Interviewer: The target is a bacterial sugar isomerase, or possibly one domain of it: MYKVIKPWGHELWLNGNHPCYALKQIFIKAGTKTSLQYHNFKQETNVLFEGTALLHYKLNPDVKNDLVISNDITTVQIEPISSVDILPSTLHRLEAISDITLYETSTPHLNDVVRVSDDSNRPDGRIEKEHLS

The starting minibinder is: QEFESFDEAIDAALEEIRALAAAGDLDGLERLNESELKAIYLGIHKSDLSDEEKERHERRYDRLQREQHRHWRALRRAAAARSGRPGLLRRSN

Predicted structure:
């Protein structure tokens, strides 16, 4: 088991680097949110176990000239106990209304995260090649 | 191959990504992601570096992953266009 610290909370990698699947417990502090991101290969199921969250997502985001365009993001409130499947290429972000605890099971693609930003002042949602921090 | 630092490992991986992309090697880009990129990412988080240093390396790693993804998507799109399939998404399910 290994702990990864984040600005919004932390992840516990419960089964380490298992070759067939990954299991994480994720804690997110109230009033914070994860990065907006997607995966190339990773498929995951997130189980909200405690707390209330907003899930922001976009299925199959528009891609032009190798840009990810995230101009229509759907927001749903999720309650415990519930599960959400995140398939590859799905833009997603969790926002914690209260402190939340969730469990993630996934394919073993622990490093497969592409972070994007759609908070720029650009009206078309086009993402520059620059930093996401 | 052994590297003295995460900066060196990331620099080497970036050069390899660019070489694989220039060769049109879609499978090579996917294998690199599962091997060297994964090893770098896990190494950063398992290290005894300070949280600040880990965050710096993770930001550099994120740019590396983004470049791998951009090239991978371009090659997948090009391959789909030659076969007549849409280049928007590779089937993952």
């Amino acid at each position: 088991m290994y702990k990864v610290i984040k600005p919004w909370g932390h992840e516990l990698w419960l089964n380490g680097n298992h070759p067939c699947y990954a299991l994480k417990q994720i804690f997110i502090k109230a009033g914070t949110k994860t990065s907006l991101q997607y995966h190339n290969f990773k498929q995951e199921t997130n189980v909200l176990f405690e707390g209330t969250a907003l899930l922001h997502y976009k299925l199959n985001p528009d891609v032009k000239n190798d840009l990810v365009i995230s101009n229509d993001i759907t927001t749903v409130q999720i309650e415990p106990i519930s599960s959400v499947d995140i398939l590859p290429s799905t833009l997603h972000r969790l926002e914690a209304i209260s402190d939340i605890t969730l469990y993630e099971t996934s394919t073993p693609h622990l490093n497969d995260v592409v972070r994007v930003s759609d908070d720029s002042n650009r009206p078309d949602g086009r993402i520059e090649k620059e930093h996401l921090s | 191959q052994e590297f003295e630092s995460f900066d060196e490992a990331i620099d080497a991986a970036l050069e390899e990504i660019r070489a694989l992309a220039a060769a049109g090697d879609l499978d090579g880009l996917e294998r690199l992601n599962e091997s060297e990129l994964k090893a770098i990412y896990l190494g950063i988080h398992k290290s005894d570096l300070s949280d600040e240093e880990k965050e710096r390396h993770e930001r550099r790693y994120d740019r590396l992953q983004r470049e791998q993804h951009r090239h991978w998507r371009a090659l997948r799109r090009a391959a789909a266009a030659r076969s007549g399939r849409p280049g928007l998404l590779r089937r993952s399910n």

Designer: All the structures and binding effects here are computed, and none is measured.

Interviewer: What happens with lysine 46 to asparagine and arginine 63 to lysine?

Designer: The binder's Lys46 rests against the target's Tyr2 and hydrogen-bonds to it through the backbone, while Arg63 has no consistent contact. The pair is computed to be unfavorable. The variant cannot be placed reliably on the target. Asparagine may be too short to cover the tyrosine ring, though either edit could be responsible.

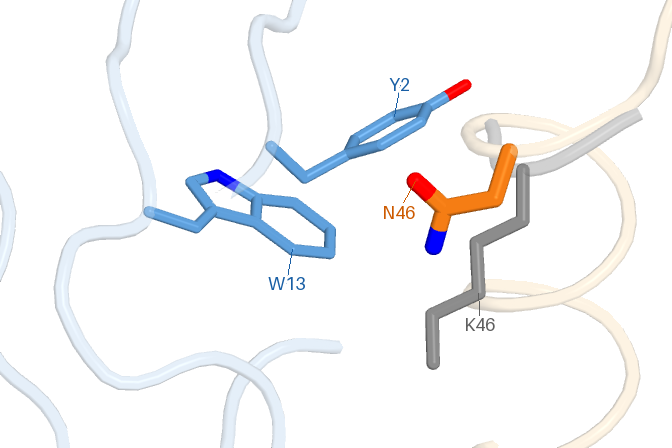
Lysine 46 to asparagine, overlaid on the parent's pose near the target's Tyr2 and Trp13, with the old side chain gray, the new one orange and target residues blue. Only one of the repeated predictions is pictured each time, with dashes for its possible hydrogen bonds; some don't hold up in repeat predictions, and the text doesn't count them.

Interviewer: How about glutamate 34 to phenylalanine, lysine 38 to proline and arginine 66 to alanine?

Designer: Glu34 hydrogen-bonds to the target's His109, Lys38 to its Asn17 and Pro108 backbone, and Arg66 to its Arg115 backbone. Lys38 also lies against the target's Asn111. Together the edits are computed to be unfavorable, and the binding geometry becomes uncertain. All three remove polar side chains, and proline probably disturbs the binder's second helix too.

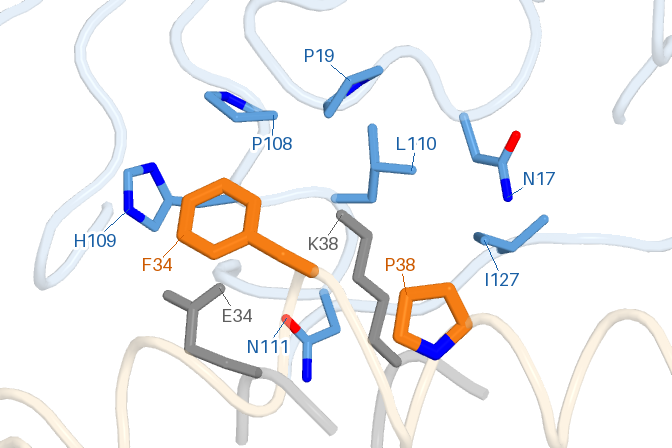
Lysine 38 to proline and glutamate 34 to phenylalanine, with the target's Asn17, Pro108, His109 and Asn111.

Interviewer: And histidine 45 to tyrosine, aspartate 62 to asparagine and asparagine 93 to methionine?

Designer: His45 touches the target's Val4 and Trp13, with a backbone hydrogen bond to its Tyr2. Asp62 forms a salt bridge with the target's Arg115, and Asn93 has no regular partner. This variant is computed to be about neutral, so the parent stays. Tyr45 keeps the packing, Asn62 hydrogen-bonds to Arg115, and Met93 stays free. The binder shifts, losing hydrogen bonds to the target's Tyr2, Asn17 and Arg115 backbone, which suggests those bonds are dispensable here.

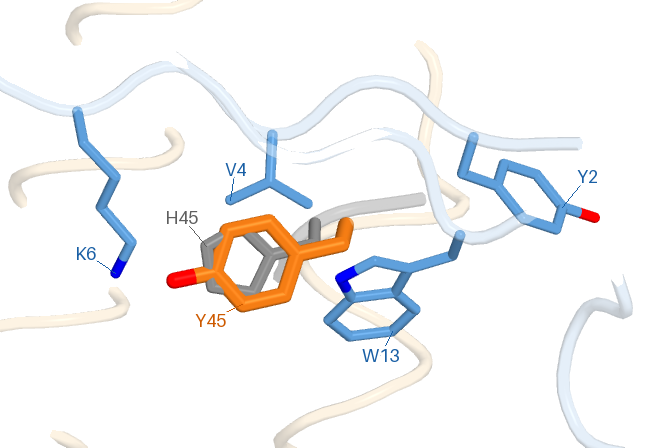
Histidine 45 to tyrosine, with the target's Tyr2, Val4 and Trp13.

Interviewer: What does arginine 70 to histidine do?

Designer: Arg70 only grazes the target's Asp66. The computed effect is roughly neutral, and the parent is kept. The variant's placement is uncertain, however, so this is weak evidence that histidine fits.

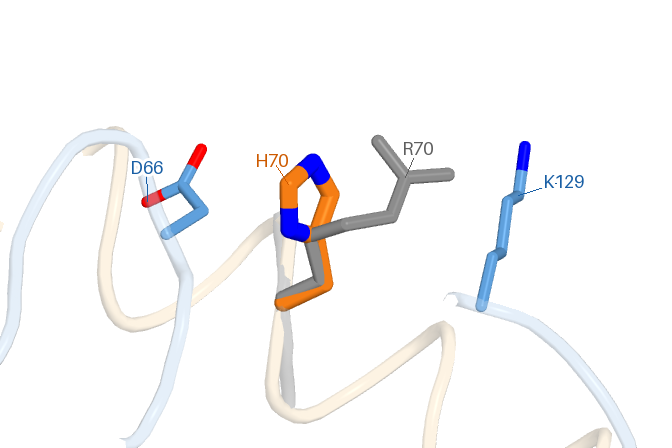
Arginine 70 to histidine, overlaid on the parent's pose near the target's Asp66 and Lys129.

Interviewer: What about tyrosine 61 to asparagine?

Designer: Tyr61 hydrogen-bonds to the target's Asn111. Replacing it is computed to make little difference, and the edit is not kept. Asn61 makes no lasting contact, so that bond apparently contributes little in this parent.

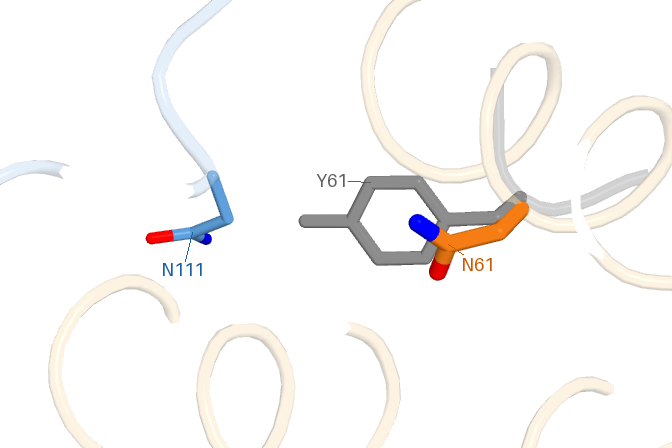
Tyrosine 61 to asparagine, with the target's Asn111.

Interviewer: Suppose we combine asparagine 33 to histidine, lysine 46 to arginine and histidine 69 to valine?

Designer: Asn33 makes a backbone hydrogen bond to the target's Asn111, and Lys46 engages its Tyr2. His69 touches the target's Asn40 and Val114, hydrogen-bonding to the former. The combination is computed to be strongly favorable and becomes the parent. His33 keeps the backbone bond and adds packing against the target's Asp112. Arg46 preserves both Tyr2 contacts, while Val69 only brushes the target's Tyr38, Asn40 and Val114. The added ring at 33, arginine's flat end or reduced crowding at 69 could each help, but their effects cannot be separated.

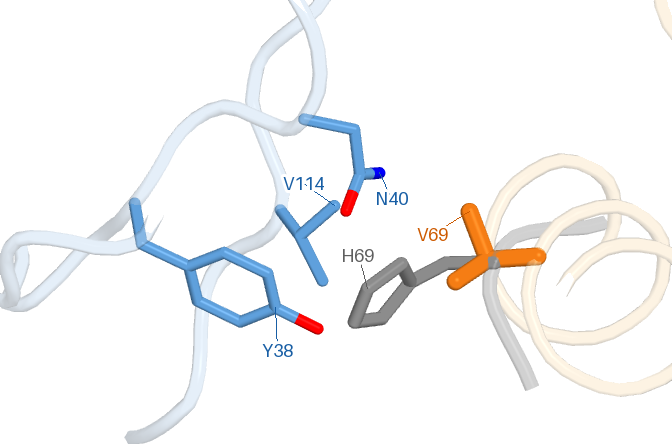
Histidine 69 to valine, with the target's Tyr38, Asn40 and Val114.

Interviewer: How does that parent respond to lysine 38 to histidine with tyrosine 41 to leucine?

Designer: Lys38 reaches the target's Asn17, Pro108 backbone and Asn111, and Tyr41 lies across its Trp13, Leu110 and Asn111. These edits are computed to be highly unfavorable. No dependable binding arrangement emerges. Histidine lacks lysine's reach and leucine lacks tyrosine's broad face, so either may undermine this patch.

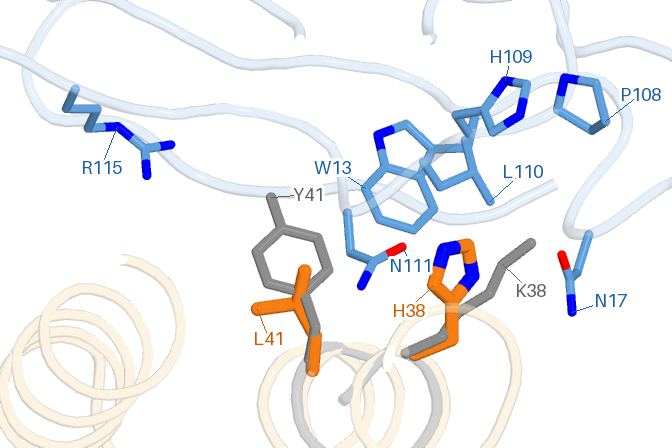
Tyrosine 41 to leucine and lysine 38 to histidine, overlaid on the parent's pose near the target's Trp13, Asn17, Pro108, Leu110 and Asn111.

Interviewer: And glutamate 34 to aspartate?

Designer: In this parent, Glu34 makes only slight contact with the target's His109. Shortening it is computed to be essentially neutral, and the parent stands. Asp34 keeps both the charge and the faint contact, so length seems to matter little here.

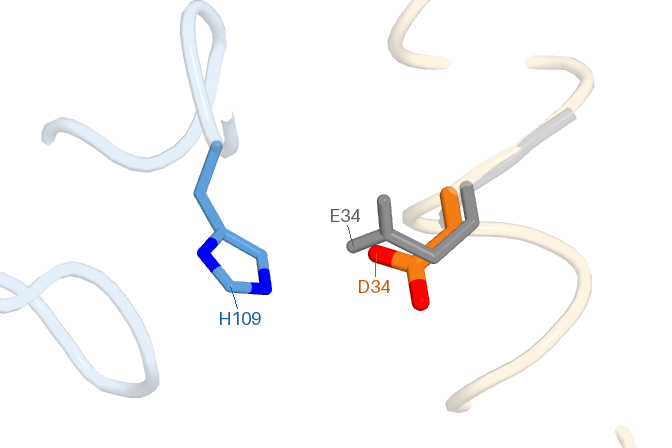
Glutamate 34 to aspartate, with the target's His109.

Interviewer: What comes of leucine 42 to tryptophan?

Designer: Leu42 sits against the target's Trp13. The edit is computed to be very unfavorable, leaving no well-defined complex. Both side chains are hydrophobic, so size or shape is the likely problem: a rigid double ring may not fit where leucine does.

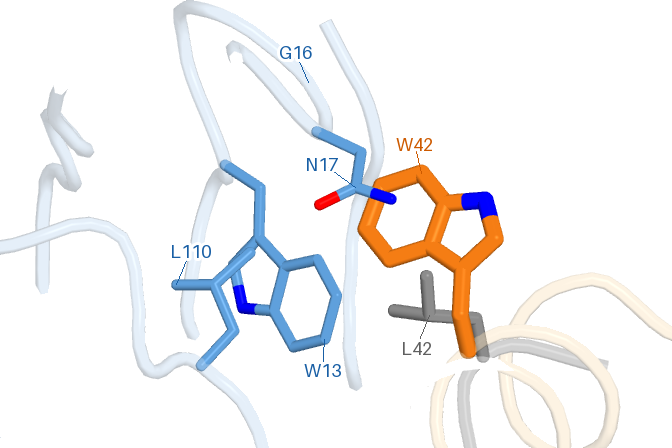
Leucine 42 to tryptophan, with the target's Trp13, Gly16, Asn17 and Leu110.

Interviewer: What about arginine 73 to lysine?

Designer: Arg73 lightly touches the target's Tyr38 and Val63. The swap is computed to be unfavorable. Yet Lys73 gains a hydrogen bond to Tyr38, and the binder's Arg66 gains a salt bridge with the target's Asp66. The contacts do not explain this result.

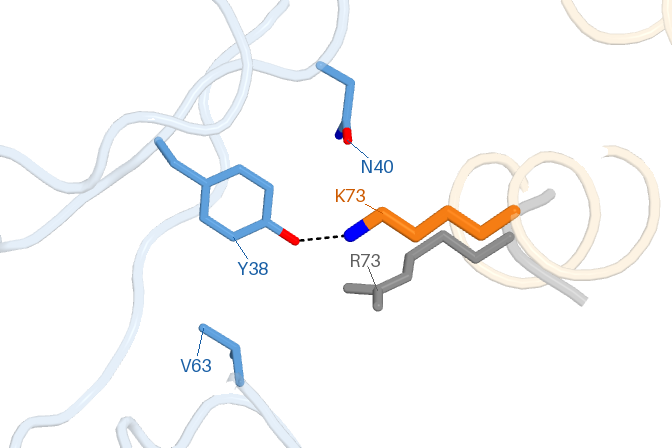
Arginine 73 to lysine, with the target's Tyr38, Asn40 and Val63.

Interviewer: And histidine 45 to tyrosine together with arginine 73 to leucine?

Designer: Here His45 touches the target's Val4 and has its backbone bond to the target's Tyr2, while Arg73 skims its Tyr38 and Val63. The pair is computed to be strongly unfavorable. Tyr45 stays on Val4 and hydrogen-bonds to the target's Lys6, but loses the Tyr2 bond. Leu73 loses contact, the binder moves, and its Gln65 lets go of the target's Asn111 backbone. Tyr45 appears in an earlier neutral variant and Lys73 is unfavorable alone, so I suspect the loss of Arg73, although the parent has changed since that neutral result.

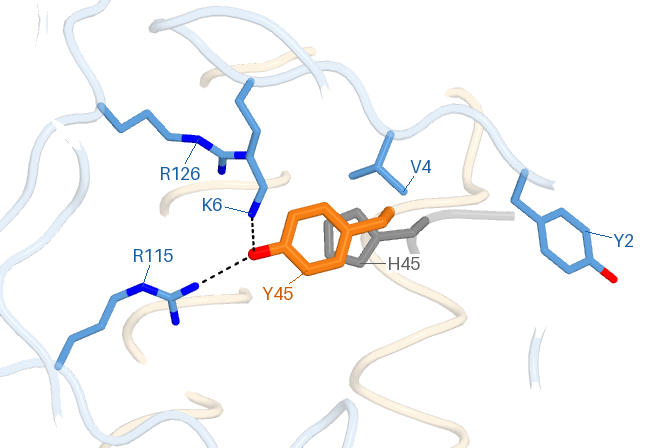
Histidine 45 to tyrosine, with the target's Tyr2, Val4 and Lys6.

Interviewer: How do glutamate 34 to glycine, leucine 37 to phenylalanine and arginine 70 to leucine fare?

Designer: Glu34 and Leu37 have marginal contacts with the target's His109 and Asn111, respectively, and Arg70 leans on its Asp66. The set is computed to be very unfavorable, with no trustworthy placement. Glycine may loosen the helix, phenylalanine may crowd the interface, and leucine removes a positive charge beside an acid. Any of these could account for it.

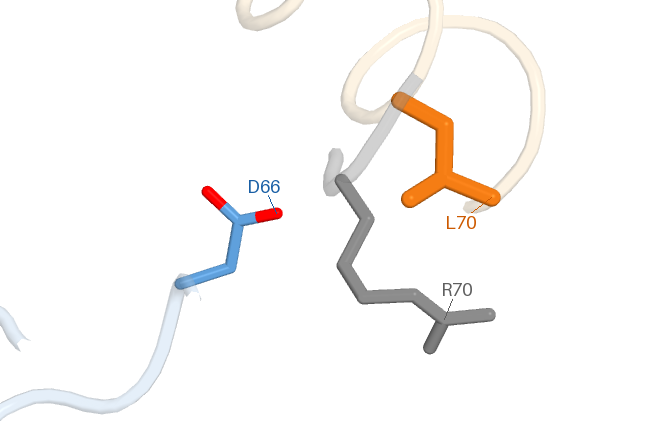
Arginine 70 to leucine, with the target's Asp66.

Interviewer: What about glutamine 65 to leucine and serine 92 to glutamine?

Designer: Gln65 hydrogen-bonds to the backbone of the target's Asn111, and Ser92, in the binder's tail, has no steady partner. This variant is computed to be favorable and takes over as parent. Leu65 trades the bond for packing against the target's Val114. The binder's His33 also gains contact with the target's Phe41, and His45 with its Trp13. Gln92 remains free, so the hydrophobic match at 65 is the likelier cause, though it is not tested alone.

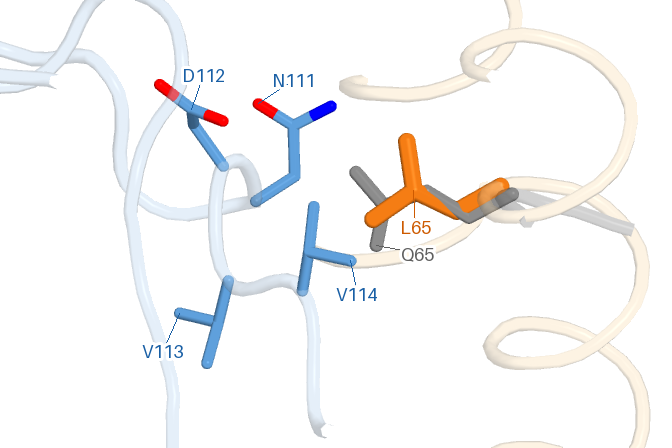
Glutamine 65 to leucine, with the target's Asn111 and Val114.

Interviewer: And glutamate 58 to tryptophan with arginine 59 to glutamine?

Designer: Glu58 forms salt bridges with the target's Lys6 and Arg115, and Arg59 lies against its Glu130. Changing both is computed to be highly unfavorable, and the binder no longer settles convincingly. Each edit removes a charge that faces an opposite one. Putting a bulky neutral ring between two basic residues seems especially costly.

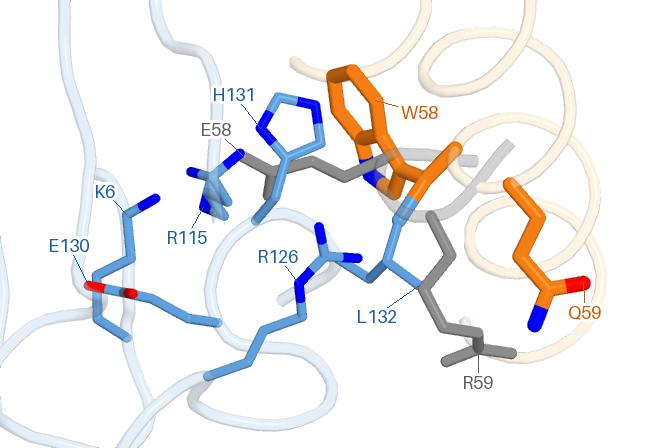
Glutamate 58 to tryptophan and arginine 59 to glutamine, with the target's Lys6, Arg115 and Glu130.

Interviewer: What happens with aspartate 51 to tryptophan and tyrosine 61 to leucine?

Designer: Asp51 touches the target's Ile5, and Tyr61 now hydrogen-bonds to both the side chain and backbone of its Asn111. The result is computed to be strongly unfavorable, with the binder's position unresolved. Tryptophan may be too large at 51. Leucine cannot make Tyr61's bonds, but asparagine is tolerated there in an earlier parent, so that loss may not be the cause.

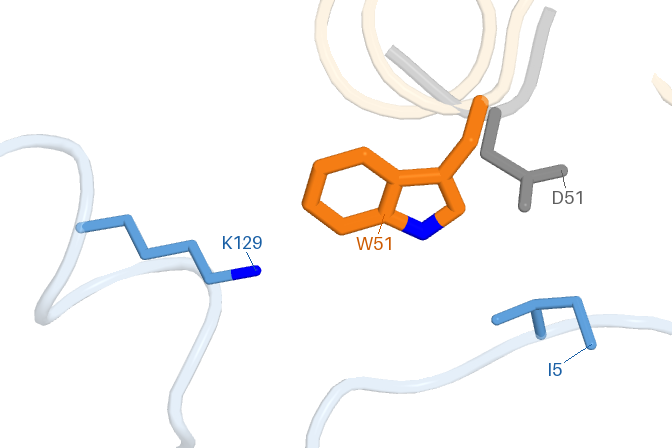
Aspartate 51 to tryptophan, overlaid on the parent's pose near the target's Ile5 and Lys129.

Interviewer: And aspartate 51 to glutamine by itself?

Designer: The parent's Asp51 rests on the target's Ile5 without a hydrogen bond. This edit is computed to be favorable, making the variant the new parent. Gln51 keeps the packing and adds a hydrogen bond to Ile5's backbone. Glutamine is longer and its amide can donate as well as accept, which probably suits the exposed edge of that strand.

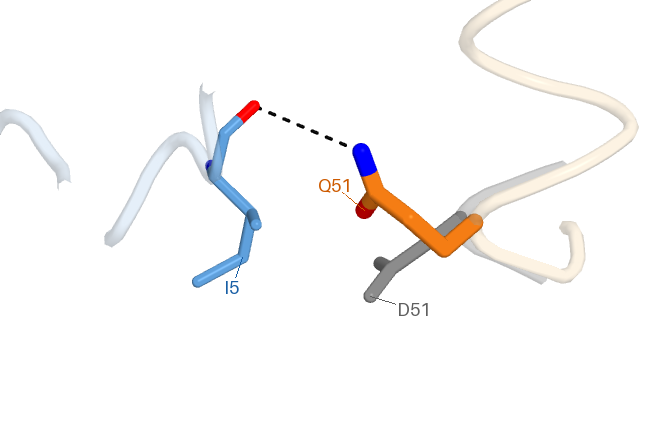
Aspartate 51 to glutamine, with the target's Ile5.

Interviewer: What about leucine 37 to valine, arginine 46 to glycine and tyrosine 61 to tryptophan?

Designer: Leu37 brushes the target's Asn111, Arg46 lies on its Tyr2, and Tyr61 makes two hydrogen bonds to Asn111. Together these are computed to be very unfavorable, and no reliable complex forms in the model. Glycine would uncover Tyr2, both glycine and valine suit helices poorly, and tryptophan may crowd Asn111. No single edit can be blamed.

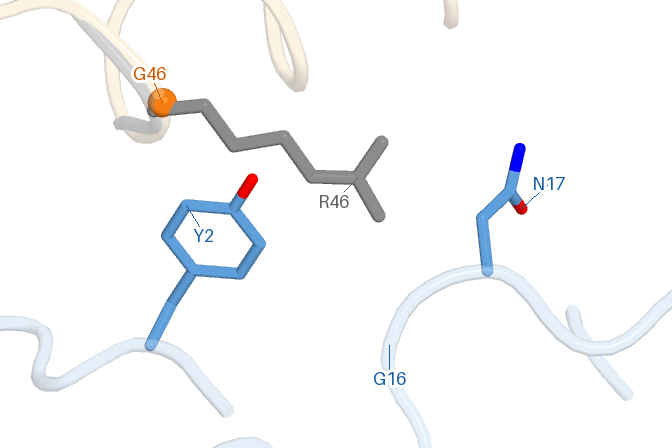
Arginine 46 to glycine, overlaid on the parent's pose near the target's Tyr2, Gly16 and Asn17.

Interviewer: Which design comes out best overall?

Designer: The one carrying His33, Arg46, Gln51, Leu65, Val69 and Gln92. It is computed to be far more favorable than the start, and its interface is predicted with confidence. Its sequence is: QEFESFDEAIDAALEEIRALAAAGDLDGLERLHESELKAIYLGIHRSDLSQEEKERHERRYDRLLREQVRHWRALRRAAAARSGRPGLLRRQN

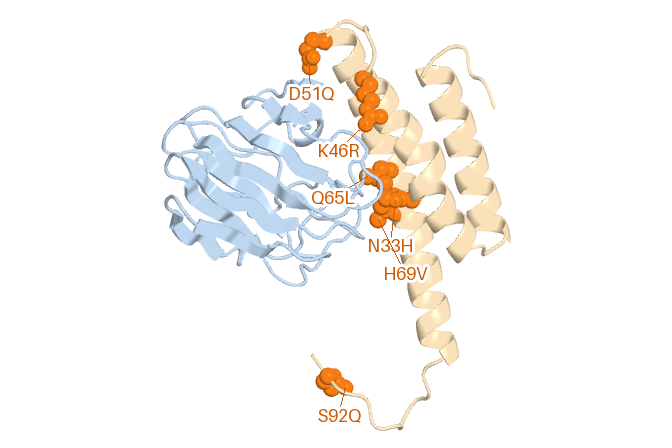
The whole final complex, with the target pale blue, the binder pale orange and side chains that differ from the start as orange spheres.

Interviewer: So what does this target want from a binder?

Designer: The predictions favor two helices that combine snug packing with matched charges. On the binder's second helix, Tyr41, Leu42 and His45 supply rings and a medium hydrophobic side chain around the target's Trp13, Leu110 and Val4. Long, basic Arg46 covers the target's Tyr2, Lys38 reaches its Pro108 backbone, and the His33 ring meets its Phe41 and Asp112.

On the third helix, they favor an amide at 51 for the target's Ile5 backbone, an acid at 58 between its Lys6 and Arg115, and leucine at 65 against its Val114. Asp62 also pairs with Arg115, although asparagine appears tolerable. Tyr61 bonds to the target's Asn111, Arg66 to its Asp66 and Arg73 to its Tyr38, while Trp72 covers its Asn40 and Phe41.

The clearest things to avoid are tryptophan at 42 and lysine at 73, each computed to be unfavorable alone. Combined edits also argue, less firmly, against proline or glycine in the contact helices, bulky rings at 51 or 58, and shortening residues 38, 41 or 46.